Student: A proline in a surface loop, flanked by a tyrosine and a leucine, marks this site on a bacterial isochorismatase-like domain-containing protein. The binder is a 77-residue helical miniprotein.

Target: MKILIVIDMLNGFCRTGYPLSLPVATTSIEKYIIERIGSTETEGGKVIFVCDSHTLADPEIGNPYPPHCMKGTVEAEIIDDLKPLADKSIVLTKNTLSIFLNTELDKLLERFQPSEVEVTGVCTDICDLFAVYELRIRGYNVFVSDKGVLPLSPDKQTEYLEYFKNRLGARTE

Starting binder: MKKLSKKEKKEAYFEQYELLVKIFHTEDEEEKEKLIEELKEVAKEDPEEFKKMMNMYKELGNEDYYNLMKKVLEEVQ

Predicted structure:
């Protein structure tokens, strides 16, 4: 069975006026993710959302990141277009760049034994990068589509997708 | 000025953060001006830490946050 991971599709990244609002619209990857959730579920797979949820005690707050996606704020909420789908899915919170550290993800993956894990969401050059790395060192087959991820630095998409493929052993499109 | 502890610096970052989010989501110009005056007071209390956070937004590509903080810092120096 396959697993789809959806990383940080939150108001604090995908909507304007927040500390870490992405400089470009996320509408294209939102559409892709909606379609992939549907096909993953139809094929008998599982969907897991992994979402930033910070406190001031978190080590990365203040260096290199400002406070953002603080627990209990609008920023930390999944965007409206995905929220109904997330309500029917597994939702994990994280307080680092790692989707594994302080989460139940490792136990879920051991239980499900997925044949492939697809990584989607934001940002290609940050949390998505570390997700690909941490999945690969655990021996999972990883897939990343350029339609399903978006970088913080707009010019970094191709570079990091090539890195995922050539250095981390992911399958990319 | 007294040098802030690590905890006090994070609390100041949180205060700046809350003000900035409110400023960028407030439609009432009178309220926005009051929030900007509060942000100026934060800048006066520790200009070096304010500048550090301002530069953090620049490095992350948040030009709106950076430009507002730059204007505030220039006005209090």

How do they meet?

Tutor: That proline is the target's Pro19, in the loop from Thr16 to Leu20. The binder's first, third and fourth helices cover this loop and another running from Leu56 to Met70. Every structure and outcome here comes from prediction, with nothing measured in a lab.

Student: Is predicted binding lower or higher after K10P+F14Y+Y65N?

Tutor: Much lower. In the binder's first helix, Lys10 hydrogen-bonds to the backbone of the target's Leu56, Asp58 and Ile61; proline loses those bonds and may distort the helix. Tyr14 keeps phenylalanine's contacts with the target's Leu56 and Met70. In the fourth helix, the binder's Tyr65 lies against the target's Gly17, Tyr18 and Pro19, whereas asparagine only grazes Pro19. Either loss could matter, and this step cannot separate them.

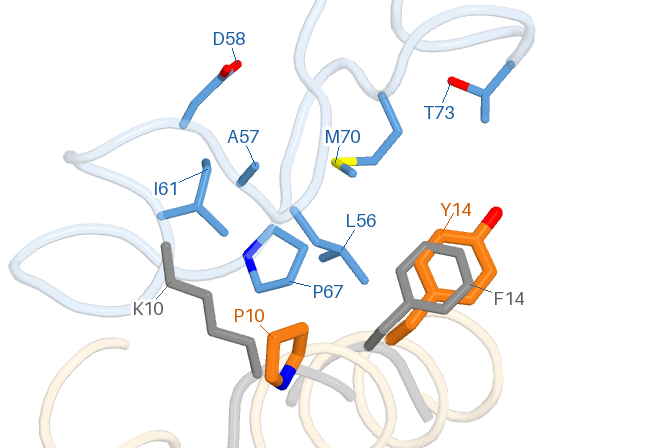
F14Y and K10P near the target's Leu56, Asp58, Ile61 and Met70, with old side chains gray, new ones orange and target residues blue. Throughout, dashed lines are the polar contacts of just the one model drawn; some don't hold up in repeat predictions, and the text doesn't count them.

Student: With Y65R alone, would the modelled binder hold on more firmly?

Tutor: No, far less firmly. Tyrosine hydrogen-bonds to the backbone of the target's Gly17. Arginine does too, and adds a bond to the Tyr18 backbone, but it no longer rests against Gly17, and the binder's Val21 loses touch with Pro19. I infer that a flexible, charged chain replaces a flat ring poorly here, even with extra hydrogen bonding.

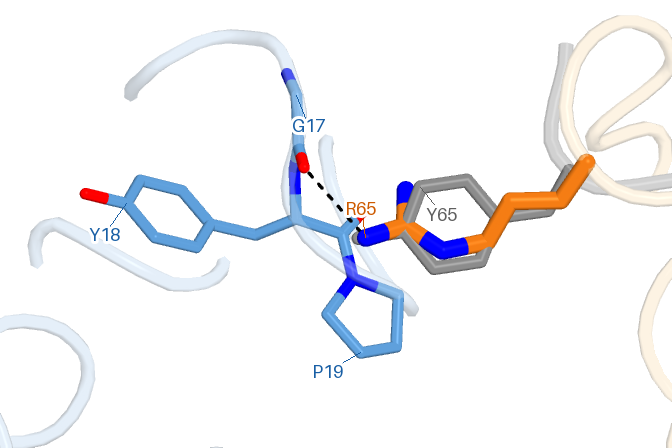
Y65R beside the target's Gly17, Tyr18 and Pro19.

Student: Is M56I+L60V+Y65F expected to enhance or reduce affinity?

Tutor: It is expected to do neither. In the binder's third helix, isoleucine at 56 gives up the target's Pro64 but keeps Gly62, Tyr65 and Pro66. Valine at 60 gives up Pro66 but keeps the target's Leu20 and Tyr65. The binder's Phe65 preserves the ring contacts without the hydrogen bond. All three remain hydrophobic, which may explain the tolerance. The starting design is still the running best.

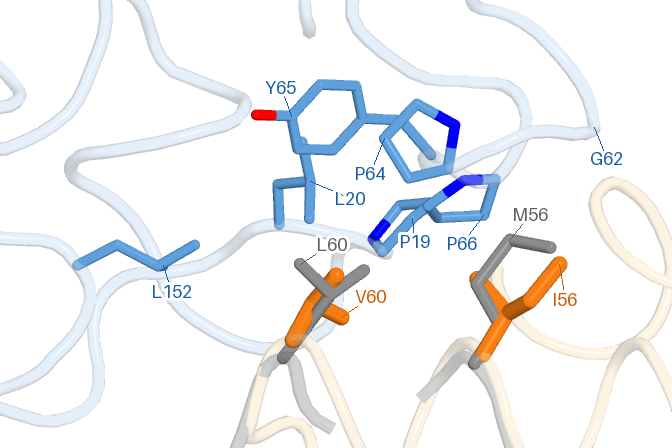
L60V and M56I near the target's Leu20, Pro64, Tyr65 and Pro66.

Student: Is Y57F likely to strengthen binding?

Tutor: No, it is probably neutral. Either ring at this third-helix position touches the target's Pro19 and Pro66, so the hydroxyl seems dispensable. The binder's Lys10 also loses its bonds to the target's Leu56 and Asp58 in this model, without an evident cost.

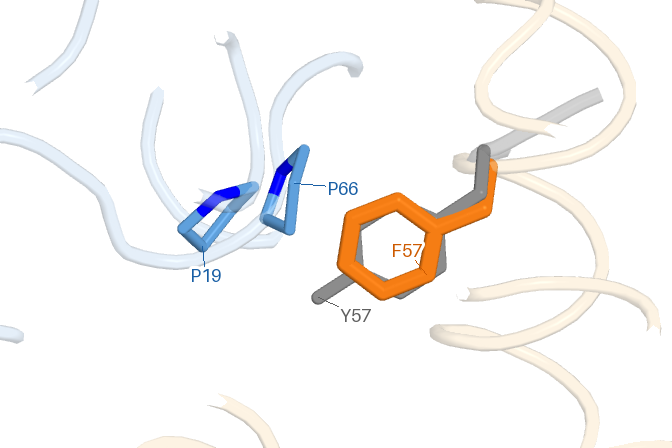
Y57F next to the target's Pro19 and Pro66.

Student: Would Y17F+Y57A+L60F be a step backward?

Tutor: No, the prediction is more like standing still. The binder's Tyr17, in the first helix, touches the target's Pro19, Pro67, Met70 and Glu75, hydrogen-bonding to the last. Phenylalanine loses Met70 and Glu75 and picks up Pro66. Ala57 leaves the interface, while the larger Phe60 additionally reaches the target's Pro64 and Leu152. Elsewhere, the binder's Glu11 meets Leu56 and its Phe14 meets Pro67, but its Glu18 comes near the like-charged Glu75. Gains and losses may cancel.

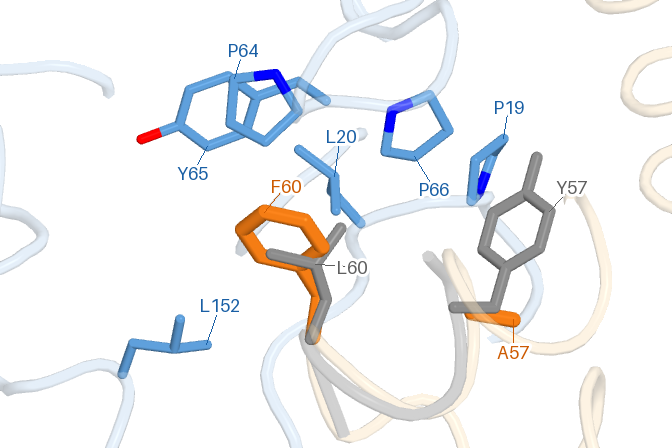
L60F and Y57A among the target's Pro19, Leu20, Pro64, Tyr65, Pro66 and Leu152.

Student: Does V42I enhance predicted binding?

Tutor: No, it is essentially unaltered. Position 42 is in the binder's second helix, where neither side chain makes lasting contact with the target.

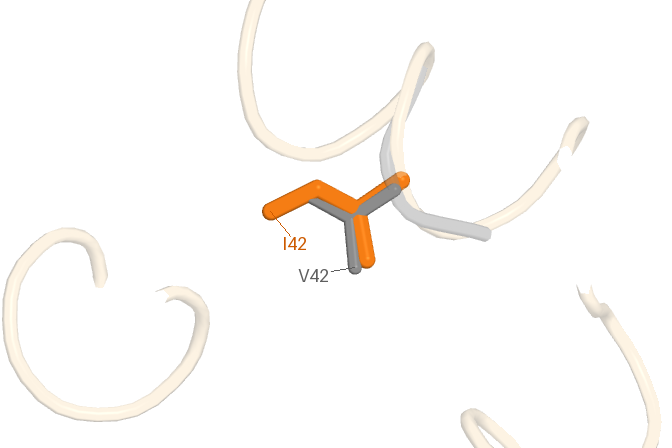
V42I, with no target residue close enough to be drawn.

Student: Is computed binding lower or higher after Y17A?

Tutor: Higher, and this becomes the running best. Alanine only brushes the target's Pro19 and Pro67, giving up Met70 and the bond to Glu75, and the binder's Met56 loses Gly62. Meanwhile, the binder's Glu11 gains contact with the target's Leu56, and Phe14 with Pro67. Perhaps removing the ring lets the first helix settle better. Those same gains appear in the neutral variant containing Phe17, though, so contacts alone don't explain the improvement.

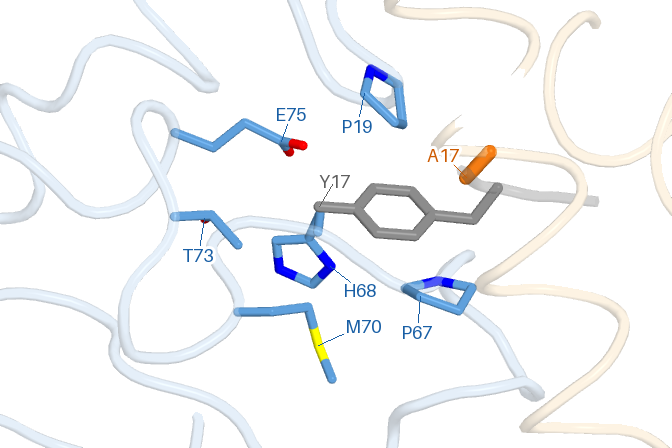
Y17A facing the target's Pro19, Pro67, Met70 and Glu75.

Student: With F14L+M56I+L60V added to that, would the modelled grip be firmer?

Tutor: Yes, firmer, so these mutations join Y17A in the running best. Leu14 keeps the target's Leu56 and Pro67 but lets go of Met70. Ile56 keeps the target's Tyr65 while losing Pro64 and Pro66. Valine at 60 retains leucine's partners, the target's Leu20, Tyr65 and Pro66. Compact hydrophobic side chains may fit these loops more comfortably, although the contacts show no obvious gain. M56I and L60V also appear in an earlier neutral combination, but the background differs, so we cannot credit F14L alone.

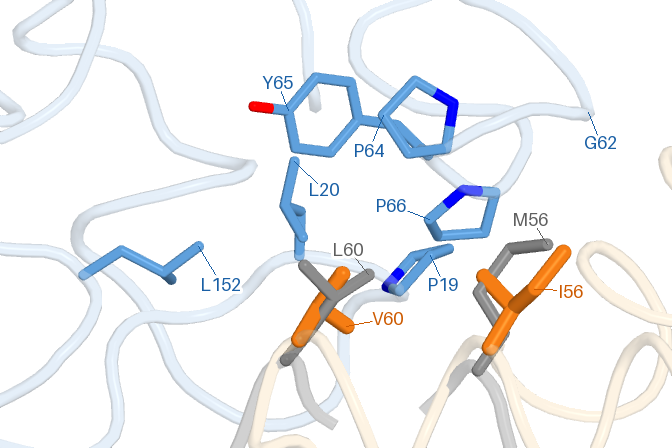
L60V and M56I near the target's Leu20, Pro64, Tyr65 and Pro66.

Student: Is Y65F by itself expected to enhance or reduce affinity?

Tutor: Neither, by the prediction, so the binder keeps its tyrosine. Phenylalanine loses the hydrogen bond to the target's Gly17 but still covers Gly17, Tyr18 and Pro19. That suggests the ring matters more than the hydroxyl. Aromatic faces generally sit well against proline and the exposed backbone of glycine.

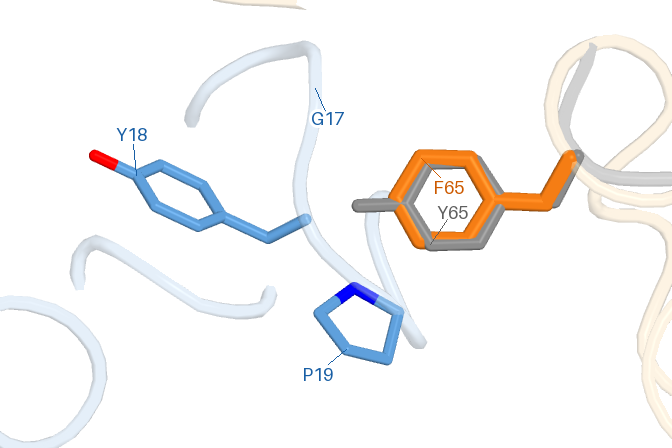
Y65F beside the target's Gly17, Tyr18 and Pro19.

Student: Is H25Y+N62W+Y65W likely to strengthen binding?

Tutor: No, it probably weakens it greatly, and the model cannot place the binder reliably. In the running best, the binder's His25, in the first helix, hydrogen-bonds to the target's Thr16 backbone and touches Gly17 and Tyr18. Its Asn62, in the loop before the fourth helix, bonds to the backbone of Tyr18 and Pro19. Enlarging both, along with the binder's Tyr65, plausibly crowds that target loop and breaks the bonds, but no single mutation can be blamed.

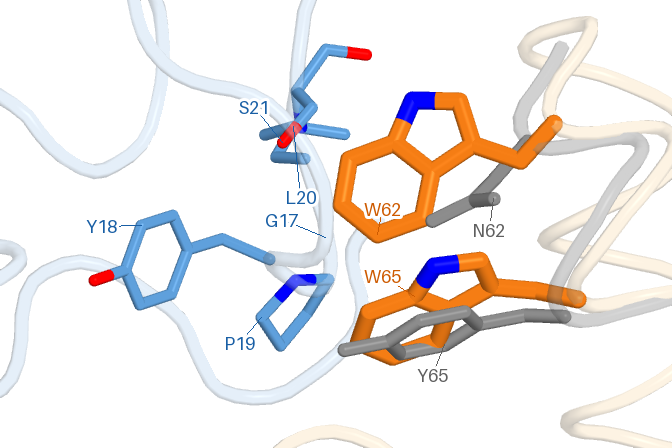
N62W and Y65W, with the variant laid onto the earlier design's pose, near the target's Gly17, Tyr18, Pro19 and Leu20.

Student: Would K7Q be a step backward?

Tutor: No, predicted binding stays about level. The binder's Lys7, early in the first helix, has no stable partner on the target, and glutamine merely skims the target's Leu56. The position appears peripheral.

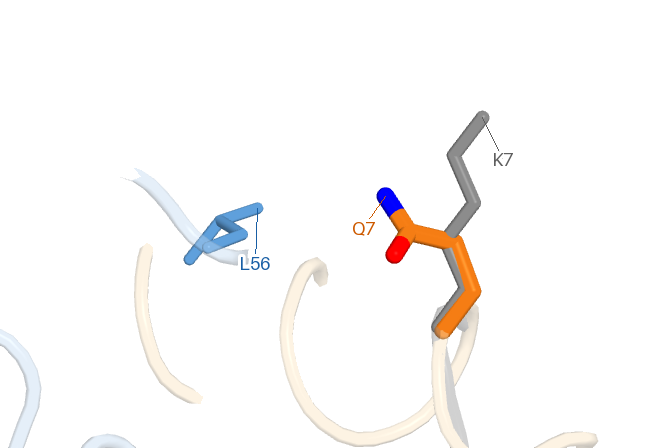
K7Q near the target's Leu56.

Student: Does L14S+V60Y+Y65V enhance modelled binding?

Tutor: No, it is sharply diminished, and no trustworthy arrangement emerges from which to read new contacts. Serine removes the hydrophobic side chain facing the target's Leu56 and Pro67, and valine removes the ring over Gly17, Tyr18 and Pro19. Tyrosine adds bulk and a hydroxyl near the target's Leu20, Tyr65 and Pro66. Since phenylalanine at 60 is tolerated in another combination, bulk there need not be the cause.

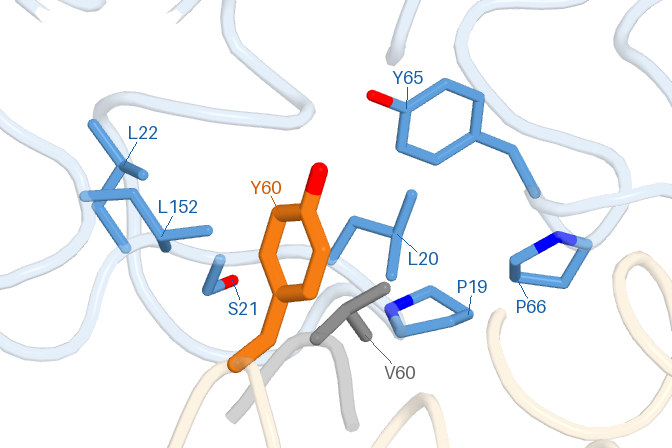
V60Y near the target's Leu20, Tyr65, Pro66 and Leu152.

Student: Is predicted binding lower or higher after F24A+D64F+Y65F?

Tutor: Neither; it is essentially the same. The binder's Phe24, in the first helix, is by now only lightly touching the target's Gly17, and alanine sits against that residue. Position 64, in the fourth helix, makes no lasting target contact as aspartate or phenylalanine. Phe65 again keeps the ring contacts without the hydrogen bond.

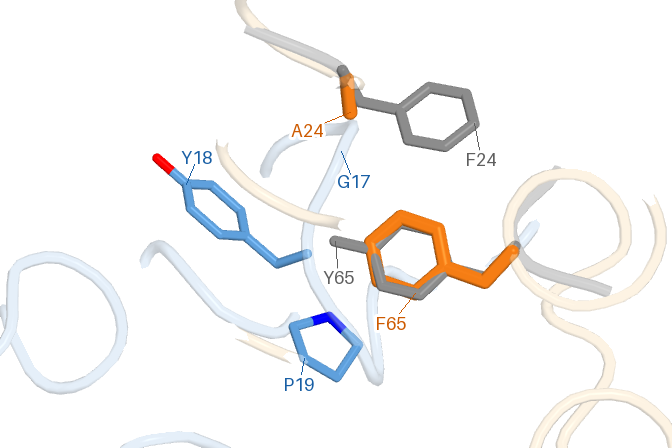
Y65F and F24A by the target's Gly17, Tyr18 and Pro19.

Student: With only F24A, would the binder be expected to hold more firmly?

Tutor: No, about as firmly as before in the prediction. Alanine again turns a glancing touch on the target's Gly17 into a steady contact, so this ring seems unnecessary. The running best is unchanged.

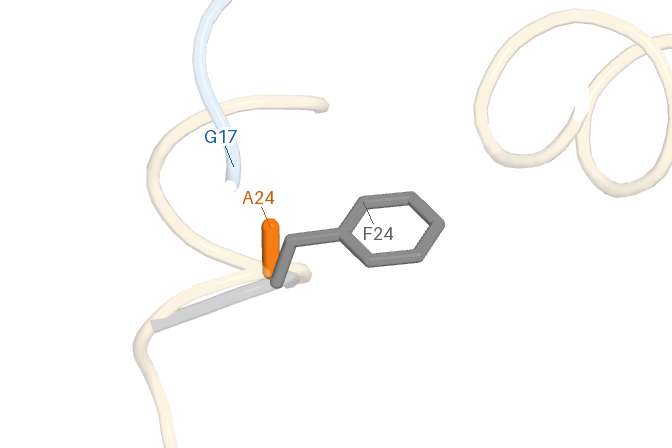
F24A next to the target's Gly17.

Student: Is M1G expected to enhance or reduce affinity?

Tutor: It is expected to be neutral. This is the tip of the binder's amino-terminal loop, and neither methionine nor glycine engages the target.

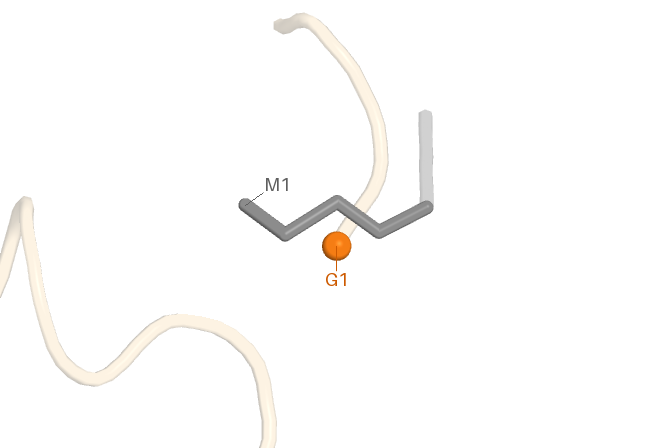
M1G, with no target residue near enough to be shown.

Student: Is Y65L likely to strengthen binding?

Tutor: No, it probably weakens it. Leucine loses the target's Gly17, hydrogen bond included, and only grazes Tyr18 and Pro19. The binder's Phe24 gains contact with Gly17, evidently without making up the difference. Since phenylalanine is tolerated at 65, I infer that the position needs a flat shape as well as hydrophobicity.

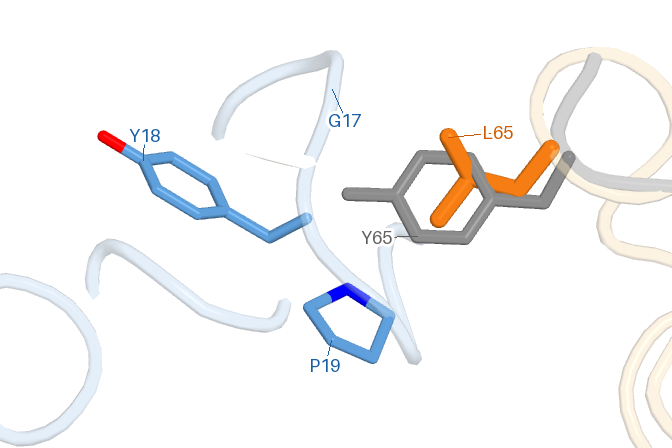
Y65L beside the target's Gly17, Tyr18 and Pro19.

Student: Which design comes out best overall?

Tutor: The one carrying F14L+Y17A+M56I+L60V, which is predicted to bind better than the start and has a confidently modelled interface.

Final binder: MKKLSKKEKKEAYLEQAELLVKIFHTEDEEEKEKLIEELKEVAKEDPEEFKKMMNIYKEVGNEDYYNLMKKVLEEVQ

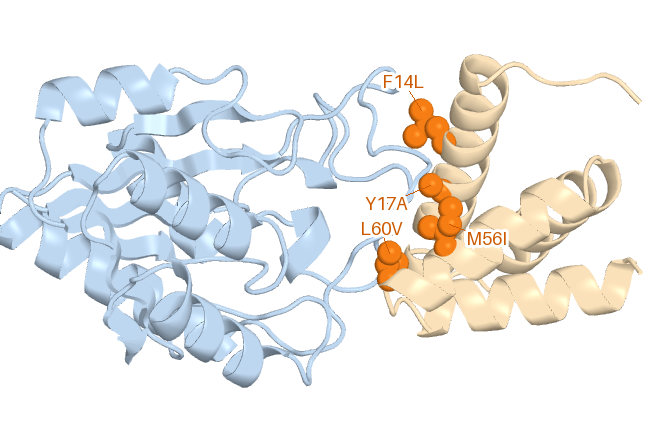
The whole final complex, with the target pale blue, the binder pale orange and the side chains that differ from the start as orange spheres.

Student: So what does this target want from a binder?

Tutor: The predictions favor tyrosine or phenylalanine at binder position 65, covering the target's Gly17, Tyr18 and Pro19. They favor alanine over tyrosine at binder position 17, and the compact hydrophobic set of Leu14, Ile56 and Val60, as a group, against the target's Leu56, Leu20 and its Tyr65 to Pro67 stretch. The binder's Tyr13, Val21, Met53 and Tyr57 add further contact with the target's prolines.

The best model also keeps the binder's Lys10, His25 and Asn62 hydrogen-bonded to target backbone, though none is tested alone. Changes tried at binder positions 1, 7, 24, 42 and 64 make little predicted difference. The predictions argue against arginine or leucine at 65 and, with less certainty about which mutation is responsible, against combinations that put proline at 10, serine at 14 or bulkier rings all around the target's Pro19 loop.